# Mutations in a minibinder designed against an SHSP domain-containing protein

The target was an SHSP domain-containing protein from Nitrososphaerota.

Target sequence: MYRRRRSIFDIMREIEEEFEEEVENMLTRLKELELSSRCLEPFYEFLEGPEEYVLRVDLPGADRGRLEIRTSGRLLRIYAPCNYSVPYREGVRTCATCYRLEVELPADASWEGARQRFKEGVLEMRFPRKVREYNIKIE

Starting binder sequence: GESLEERRERTEKFRLFQIEAIEILIKAKKNGSKAEIKRLIREFAEKYGEFFRYFYPPGSIAYVLVRLLRILLRR

The two are predicted to dock like this:
């Protein structure tokens, strides 16, 4: 019994099928966001330095006292209530009631020693990088 | 420093960036010609270059949107 080798067309078809699934998953995620709370995903920057990562998140109008930062494994979740008029669809505005951001940190980012500061509508978080060295002993 | 008003303006523009990216992806899913979709993405990238060129870590909506649009440009 012979098995057919995968062709370039078979590979291309699989890529297109994965694209369709990712679009559907993203649309589902957006619908859940809109239905549950009218949250925004805020603008953010994620910067890689030699000893740390820096996350800066724009949260204009957010209440510092109600900011929630949660972690699970490498997943970081940020939530902050707000009351802020924004575009909802092209030409339509609505009142956003919260910010929500989920990001997966790189594997070498550490929660231990992490620092955070919220000032003037910007959340800044700094995550030390785990540095791993191998010391090979020859005796 | 950046003022609070500048951050508000960026927040609104970033929301429009997300909305317009989603609209392009919906058109591509339905029946858009590849050439028309690529033209829309190029115009979008010119308009929102400051957001389209960022590298976003996985897990965010912006990551998915930019990744999918880049895939469409390369097909």
């Amino acid at each position: 019994m012979y098995r057919r080798r995968r062709s370039i067309f078979d590979i291309m078809r699989e890529i297109e099928e994965e694209f369709e699934e990712e679009v559907e998953n993203m649309l589902t995620r957006l619908k859940e966001l809109e239905l549950s709370s009218r949250c925004l995903e805020p603008f953010y920057e994620f910067l890689e330095g030699p000893e740390e990562y820096v996350l800066r998140v724009d949260l204009p109008g957010a209440d510092r006292g109600r900011l929630e930062i949660r972690t699970s494994g490498r997943l970081l979740r940020i939530y902050a209530p707000c009351n802020y008029s924004v575009p909802y669809r092209e030409g339509v505005r609505t009142c956003a009631t919260c910010y929500r951001l989920e990001v997966e940190l790189p594997a070498d980012a550490s929660w231990e020693g992490a620092r955070q500061r919220f000032k003037e509508g910007v959340l800044e978080m700094r995550f030390p990088r785990k540095v791993r060295e191998y010391n090979i002993k020859i005796e | 420093g950046e003022s609070l008003e500048e951050r508000r303006e960026r927040t609104e523009k970033f929301r429009l960036f997300q909305i317009e990216a989603i609209e392009i992806l919906i058109k591509a899913k339905k029946n858009g010609s590849k050439a028309e979709i690529k033209r829309l993405i190029r115009e979008f990238a010119e308009k929102y270059g400051e957001f389209f060129r960022y590298f976003y870590p996985p897990g965010s909506i912006a990551y998915v949107l930019v990744r999918l649009l880049r895939i469409l440009l390369r097909r």

All structures and outcomes below were predicted from models of the complex rather than measured.

## Round 1: p.Arg10Ile/p.Ile22Thr

This pair of mutations scored about level with the parent sequence and was not retained. In the binder's first helix, Ile10 kept the arginine's contact with target Phe43 but gave up its salt bridge to target Asp58. Thr22 lay against target Leu30, as isoleucine had. A new salt bridge between binder Arg15 and target Glu34 may have offset the loss.

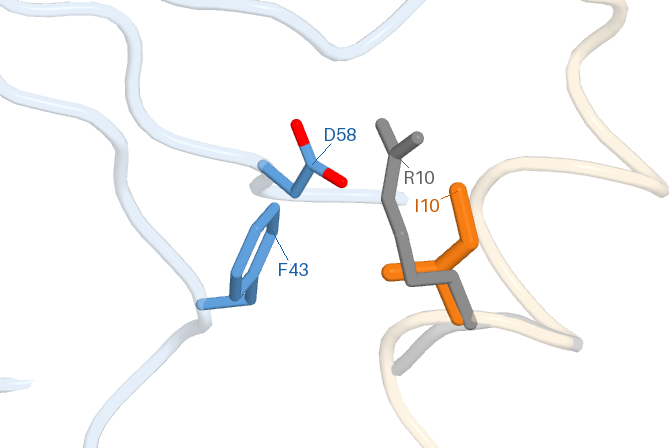
Binder p.Arg10Ile beside target Phe43 and Asp58, with the old side chain gray, the new one orange and target residues blue. Dashes in these pictures mark polar contacts in a single prediction; the text counts only contacts that most of the models share.

## Round 2: p.Leu16Met/p.Phe51Tyr/p.Gly59Ser

These mutations were predicted to destabilize the complex greatly. Met16 still met target Pro87, but Tyr51 in helix 2 lost target Phe43, and Ser59 lacked the loop glycine's backbone hydrogen bond to target Arg29. The binder shifted, losing backbone bonds to target Glu41, Glu102 and Glu104. The loop may have needed glycine's conformational freedom, although that mutation was not tested alone.

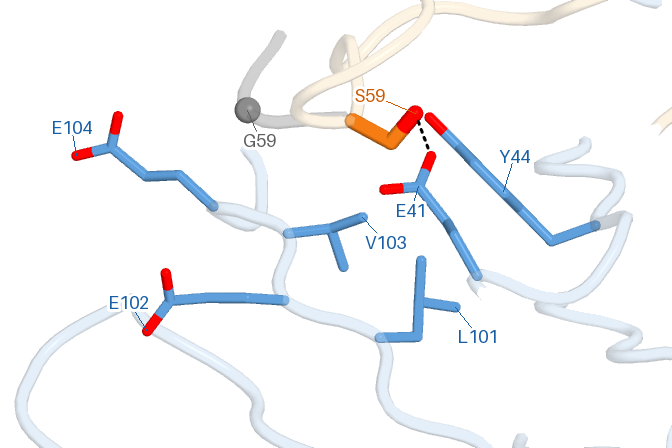
Binder p.Gly59Ser with target Glu41, Tyr44 and Leu101 to Glu104.

## Round 3: p.Phe14His/p.Leu25Phe

The variant scored far below the parent sequence. In helix 1, binder Phe14 had covered target Pro42 and Phe43, whereas the smaller, more polar histidine reached only Phe43. Phe25 made no lasting contact where leucine had met target Phe19. Either loss of hydrophobic packing could have contributed.

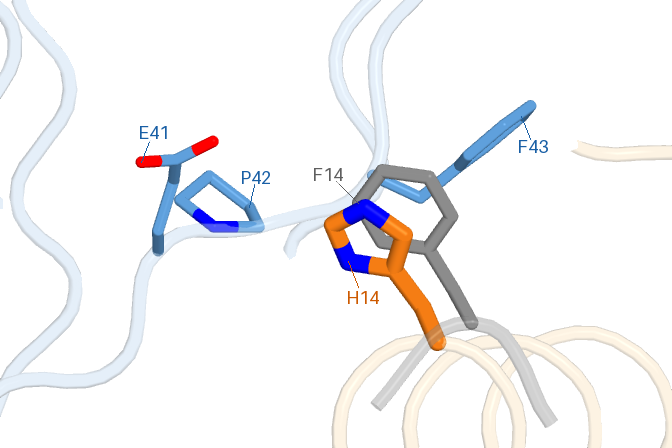
Binder p.Phe14His with target Glu41, Pro42 and Phe43.

## Round 4: p.Arg10Tyr/p.Ile61Thr

Destabilization was predicted for this pair. Binder Tyr10 only grazed target Phe43 and Asp58, with no salt bridge. In helix 3, Thr61 kept the backbone hydrogen bond to target Glu41 and added a side-chain bond, but no longer rested against target Leu30. The polar gain apparently did not make up for the losses.

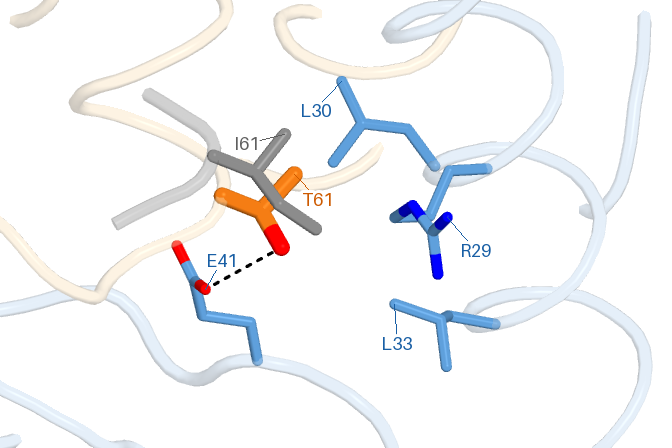
Binder p.Ile61Thr with target Arg29, Leu30, Leu33 and Glu41.

## Round 5: p.Glu23Asp/p.Phe55Arg/p.Val64Asp

The combination was predicted to stabilize the complex and became the parent sequence. In helix 1, Asp23 formed a salt bridge with target Arg89, where glutamate had merely brushed target Glu90. In helix 3, Asp64 traded valine's contact with target Met26 for a salt bridge to target Arg29. Loop residue 55 had no lasting contact before or after.

Elsewhere, binder Arg15 paired with target Glu34 and binder Gln18 bonded to the backbone of target Glu41, while binder Arg7 lost its bond to the backbone of target Glu120. Better charge matching was a plausible explanation, but no single mutation could be credited.

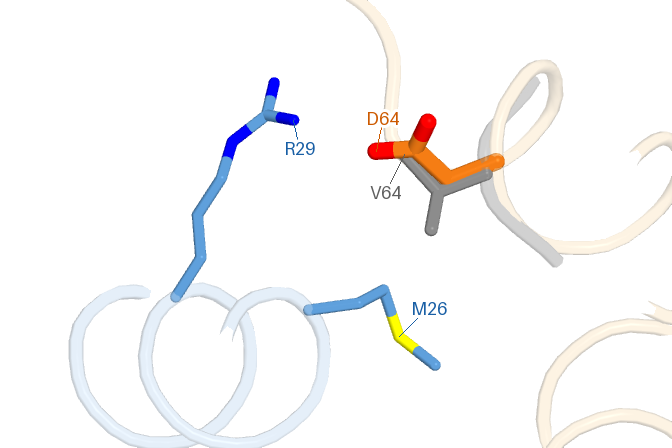
Binder p.Val64Asp with target Met26 and Arg29.

## Round 6: p.Leu4Phe/p.Arg10Phe/p.Leu65Phe

The triple mutant fell far below the new parent sequence. Binder Phe4 reached target Pro60, and Phe65 kept leucine's contact with target Met26. Phe10 stayed against target Phe43 without the salt bridge to target Asp58, and binder Tyr54 lost its hydrogen bond to the backbone of target Phe46. Losing that salt bridge had been tolerated in round 1, so the contacts did not fully explain the drop.

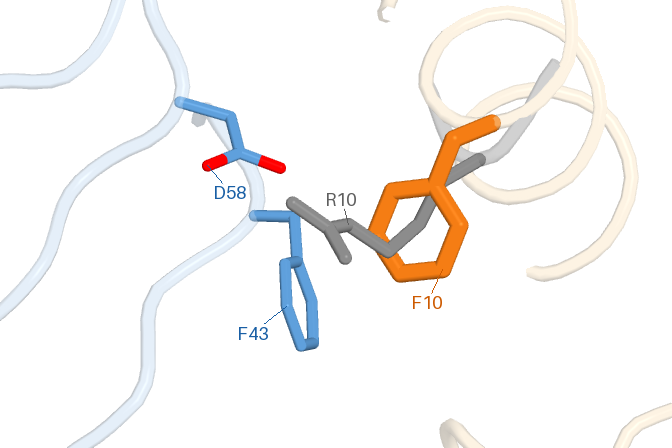
Binder p.Arg10Phe with target Phe43 and Asp58.

## Round 7: p.Thr11Phe/p.Pro58Asn/p.Ile61His

Predicted stability was essentially unchanged, and the parent sequence was kept. In helix 1, Thr11 had touched only target Pro60, whereas the phenylalanine ring also reached target Pro42, Asp58, Tyr84 and Tyr99. Binder Asn58 preserved the loop's backbone bond to target Glu104, and His61 kept isoleucine's contacts. The wider packing brought no net gain, perhaps because binder Gly59 lost its bond to target Arg29.

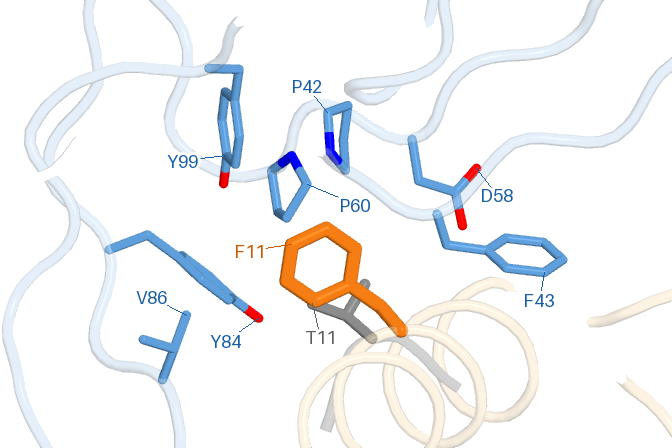
Binder p.Thr11Phe with target Pro42, Phe43, Asp58, Pro60, Tyr84, Val86 and Tyr99.

## Round 8: p.Thr11Ile/p.Ile22Leu

This variant scored below the parent sequence. Binder Ile11 still met target Pro60, and Leu22 added target Leu27 to the existing Leu30 contact. However, binder Arg15 let go of target Pro87, and binder Gln18 lost its bond to target Glu41. The reshaped side chains may have disturbed how helix 1 was seated.

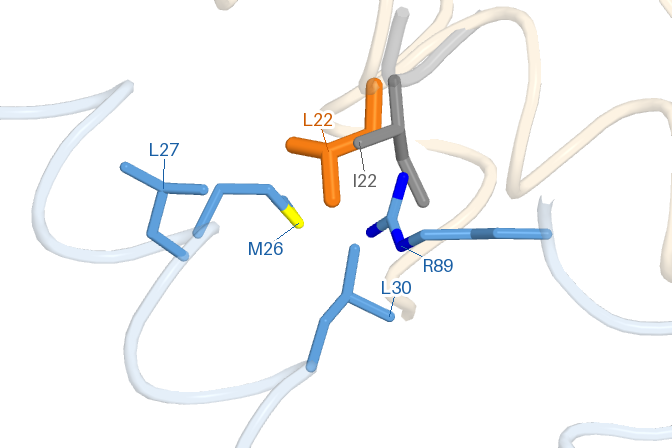
Binder p.Ile22Leu with target Met26, Leu27, Leu30 and Arg89.

## Round 9: p.Phe51Trp/p.Tyr54His/p.Ile61Tyr

These mutations were predicted to be roughly neutral and were not carried forward. Binder Trp51 still lay against target Phe43, and His54 reproduced the loop tyrosine's contacts with target Glu45 and Phe46. Tyr61 kept isoleucine's contacts, extended to target Leu33 and Arg29, and bonded to the latter's backbone. Binder Gly59 meanwhile lost its own bond to that arginine, possibly cancelling the gain.

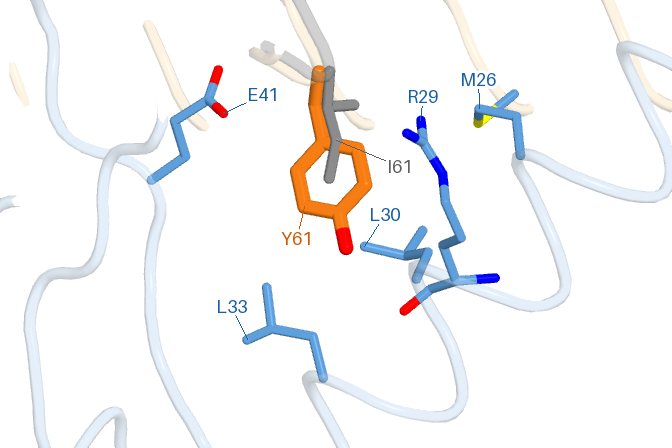
Binder p.Ile61Tyr with target Met26, Arg29, Leu30, Leu33 and Glu41.

## Round 10: p.Lys29Arg/p.Phe51Leu/p.Ser60Glu

The model predicted strong destabilization. The binder adopted a different pose, in which Glu60 merely brushed target Arg4. The loop serine had hydrogen-bonded to target Tyr44 and paired backbones with target Glu102, an acidic setting probably ill suited to a longer, negative side chain. Binder Arg29 bonded to the backbone of target Glu20 in place of lysine's salt bridge to Glu24, and Leu51 scarcely reached target Phe43.

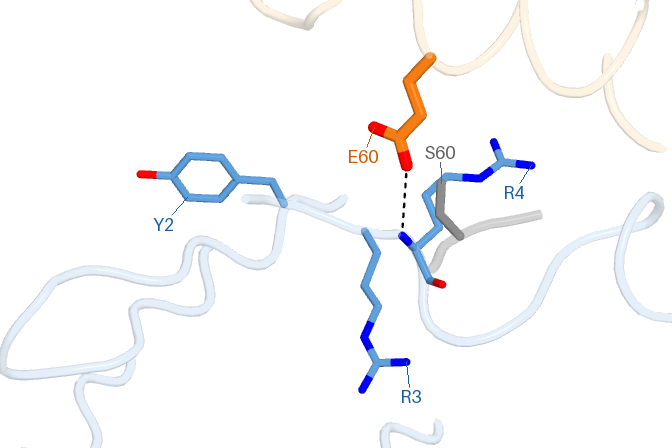
Binder p.Ser60Glu with target Tyr2, Arg3 and Arg4, the old binder superimposed on the new pose.

## Round 11: p.Phe14Ile/p.Leu25Phe/p.Ser60Arg

The design scored far below the parent sequence. The pose shifted, and binder Arg60 made a backbone bond to target Glu41 instead of serine's bonds to Tyr44 and Glu102. Since both charges had now fared poorly here, size seemed the likelier problem. Binder Ile14 lost target Pro42, although Phe25 this time engaged target Met26, Leu27 and Leu30.

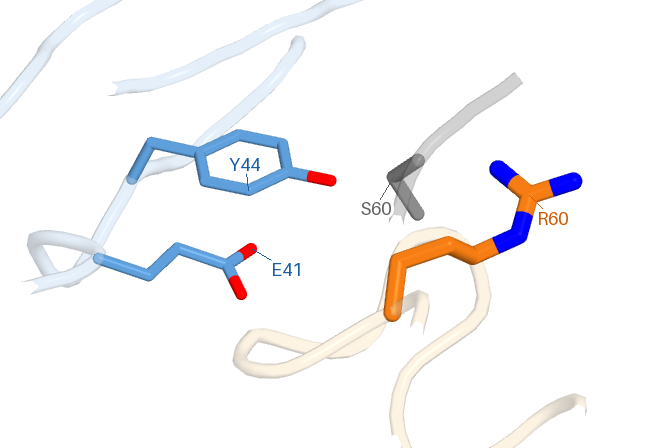
Binder p.Ser60Arg with target Glu41 and Tyr44, the old binder superimposed on the new pose.

## Round 12: p.Arg15Val/p.Tyr54Pro/p.Leu68Tyr

No appreciable change was predicted, and the parent sequence stayed. In helix 1, Val15 met target Val86 but lacked arginine's links to target Glu34, Leu40 and Pro87. Binder Pro54 had no lasting contact. In helix 3, Tyr68 added target Met26 to leucine's contacts with Phe19, Glu22 and Val23. This packing, with new contacts from binder Thr11 and Glu12 to target Tyr84, may have balanced the losses.

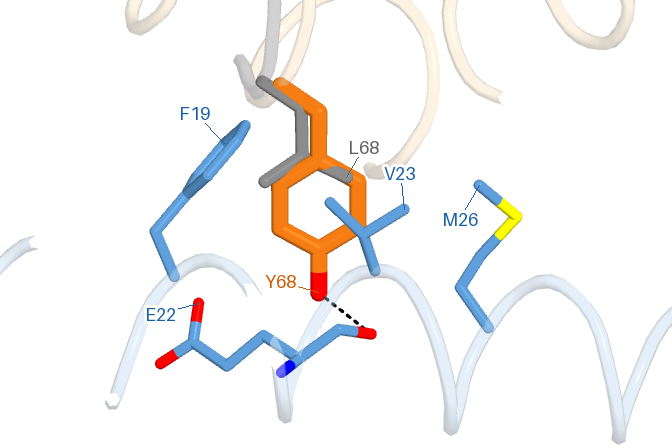
Binder p.Leu68Tyr with target Phe19, Glu22, Val23 and Met26.

## Round 13: p.Glu12Trp/p.Arg15Ile/p.Tyr54Lys

A large loss of stability was predicted. In helix 1, Trp12 lay against target Tyr84, giving up glutamate's contact with target Pro87 and salt bridge to Arg93. Binder Ile15 met target Leu40, Tyr84 and Val86 without arginine's polar bonds, and Lys54 paired with target Glu45 but left Phe46. Because round 12 had tolerated changes at positions 15 and 54, suspicion fell mainly on position 12.

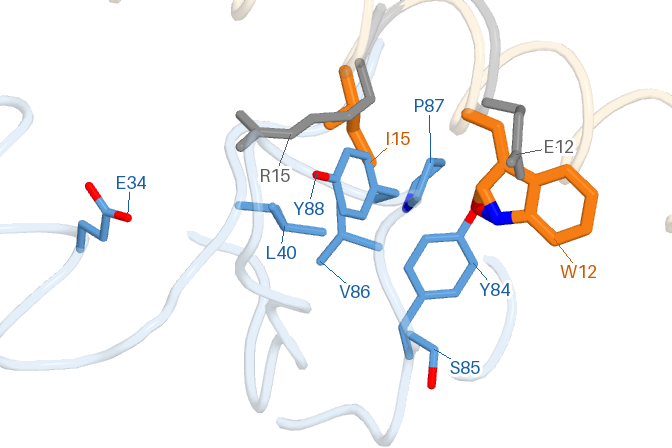
Binder p.Arg15Ile/p.Glu12Trp with target Glu34, Leu40 and Tyr84 to Tyr88.

## Round 14: p.Arg15Tyr/p.Tyr56Met/p.Ile61Phe

The parent sequence scored above this variant. Binder Tyr15 covered target Leu40, Val86 and Pro87 without arginine's polar bonds, and Phe61 lay along target Met26, Arg29 and Leu30. In the loop, Met56 only grazed target Tyr44, where tyrosine had packed, and binder Tyr54 and Gly59 lost hydrogen bonds. A loosened loop may have outweighed the added aromatic surface.

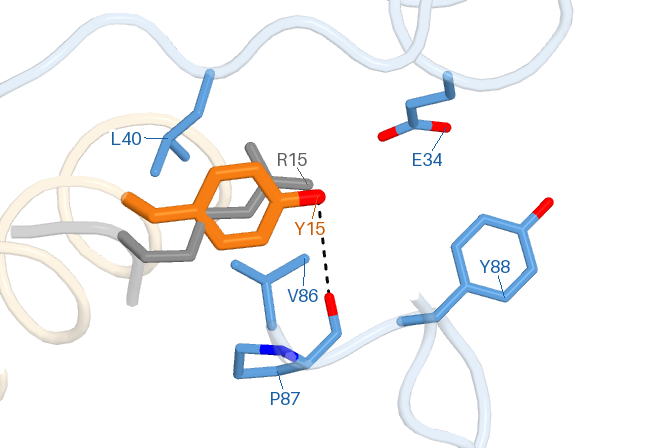
Binder p.Arg15Tyr with target Glu34, Leu40, Val86, Pro87 and Tyr88.

## Round 15: p.Glu12Pro/p.Tyr56Ile

Together, these mutations were predicted to destabilize the complex. Binder Pro12 still touched target Pro87 but could not form the salt bridge to target Arg93, and proline also tends to distort a helix from within. Binder Ile56 kept contact with target Tyr44, yet nearby binder Tyr54 again lost its bond to the backbone of target Phe46.

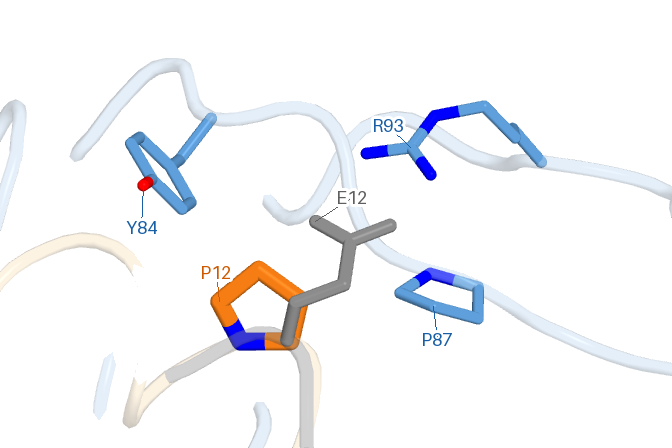
Binder p.Glu12Pro with target Tyr84, Pro87 and Arg93.

## Round 16: p.Glu12Gly/p.Leu25His/p.Ile61Tyr

This combination scored far below the parent sequence. Binder Gly12 made a backbone bond to target Tyr84 in place of the Arg93 salt bridge. The pose shifted, and binder Arg15 and Leu16 left target Pro87. Binder His25 met target Leu27, while Tyr61 held target Leu30 and Glu41. Tyr61 had been tolerated in round 9, which pointed toward the helix 1 mutations.

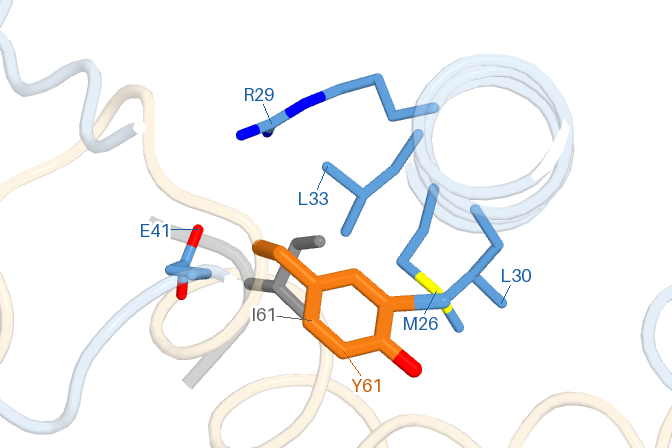
Binder p.Ile61Tyr with target Met26, Arg29, Leu30, Leu33 and Glu41.

## Round 17: p.Gln18Lys/p.Tyr54Ala/p.Leu68Tyr

The complex was predicted to be less stable. In helix 1, Lys18 kept glutamine's bond to target Glu41 and added a salt bridge to target Glu34. Binder Tyr68 again reached target Met26, but Ala54 lost target Glu45 and Phe46. Round 12 had tolerated a similar loss, so the broken links from binder Gly59 to target Arg29 and binder Arg67 to target Glu22 may have mattered more.

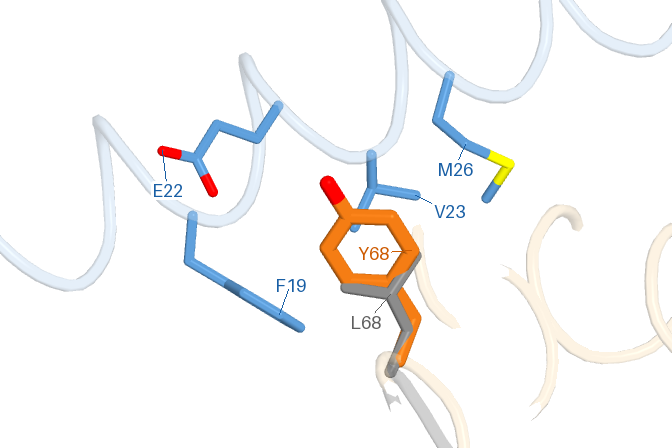
Binder p.Leu68Tyr with target Phe19, Glu22, Val23 and Met26.

## Round 18: p.Arg10Tyr/p.Phe14Val/p.Tyr54Lys

Severe destabilization was predicted. Binder Tyr10, Val14 and Lys54 all touched target Phe43, but respectively lost target Asp58, Pro42, and Glu45 with Phe46. The binder loop also lost its backbone pairing with target Glu102 and Glu104, suggesting that the disruption had spread beyond the mutated sites.

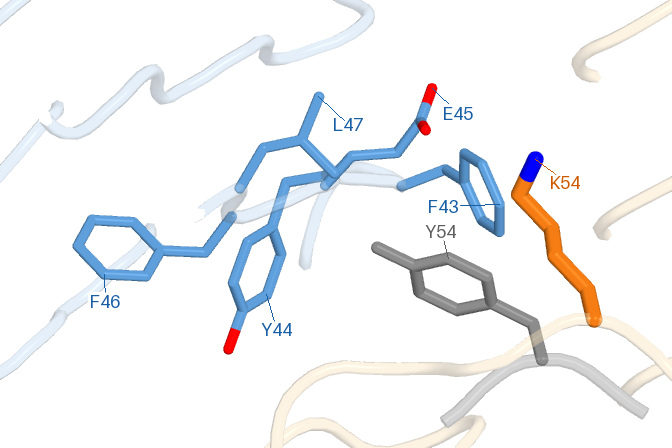
Binder p.Tyr54Lys with target Phe43 to Leu47.

## Round 19: p.Arg7Pro/p.Pro57Leu

The pair scored above the parent sequence and was retained. Early in helix 1, Pro7 gave up arginine's salt bridge to target Glu120, kept target Val122 and settled against target Asp58 and Pro60. In the loop, Leu57 preserved proline's contacts with target Phe46 and Val103 and formed a backbone hydrogen bond to target Tyr44, plausibly through the amide hydrogen that proline lacks.

The predicted gain came despite losing the bonds from binder Gln18 to target Glu41 and binder Asp23 to target Arg89. Neither mutation was tested alone.

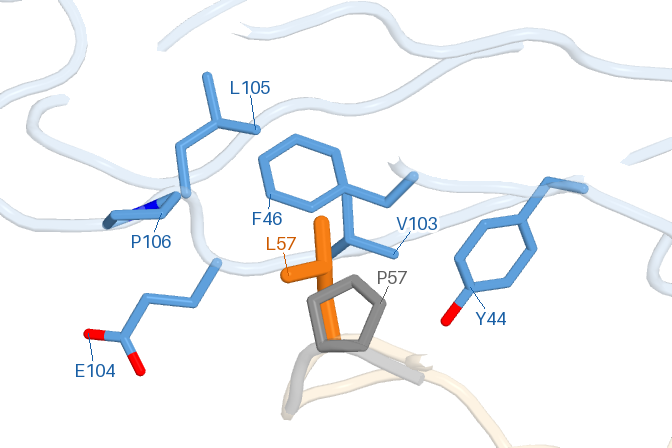
Binder p.Pro57Leu with target Tyr44, Phe46 and Val103 to Pro106.

## Final design and target preferences

The best design, p.Arg7Pro/p.Glu23Asp/p.Phe55Arg/p.Pro57Leu/p.Val64Asp, combined rounds 5 and 19. It scored above the starting binder, with a confidently modelled interface in which binder Arg55 now lay against target Phe46 and paired with target Glu48.

Final binder sequence: GESLEEPRERTEKFRLFQIEAIDILIKAKKNGSKAEIKRLIREFAEKYGEFFRYRYLPGSIAYDLVRLLRILLRR

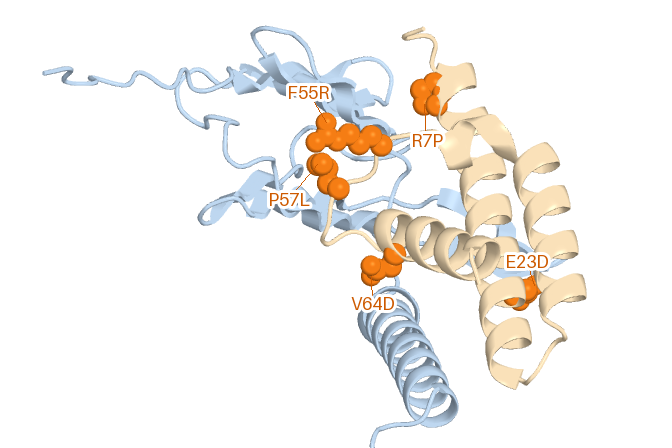
The final complex, with the target pale blue, the binder pale orange and side chains that differ from the start as orange spheres.

Because mutations always came in groups, preferences at single positions remained inferences. The predictions favored a binder loop at positions 57 to 60 that bonded through its backbone to target Tyr44, Glu102 and Glu104, with leucine at 57, glycine at 59 and a small serine at 60. They also favored large nonpolar rings at binder positions 14 and 51 over target Pro42 and Phe43, and tyrosine at 56 against target Tyr44. Aliphatic residues at binder positions 22, 61, 65 and 68 covered the target helix from Phe19 to Leu30, while proline suited position 7 near target Pro60 and Val122.

Among charges, the predictions favored binder Glu12 opposite target Arg93, and the best design also paired binder Lys29, Asp64 and Arg67 with target Glu24, Arg29 and Glu22. The salt bridges of binder Arg10 and Arg15 could be lost in some combinations, and extra bulk at 11, 61 or 68 brought no net gain. The predictions argued against enlarging binder residue 59 or 60, shrinking Phe14, replacing Glu12, and placing rings at 10 or 25 or lysine at 54.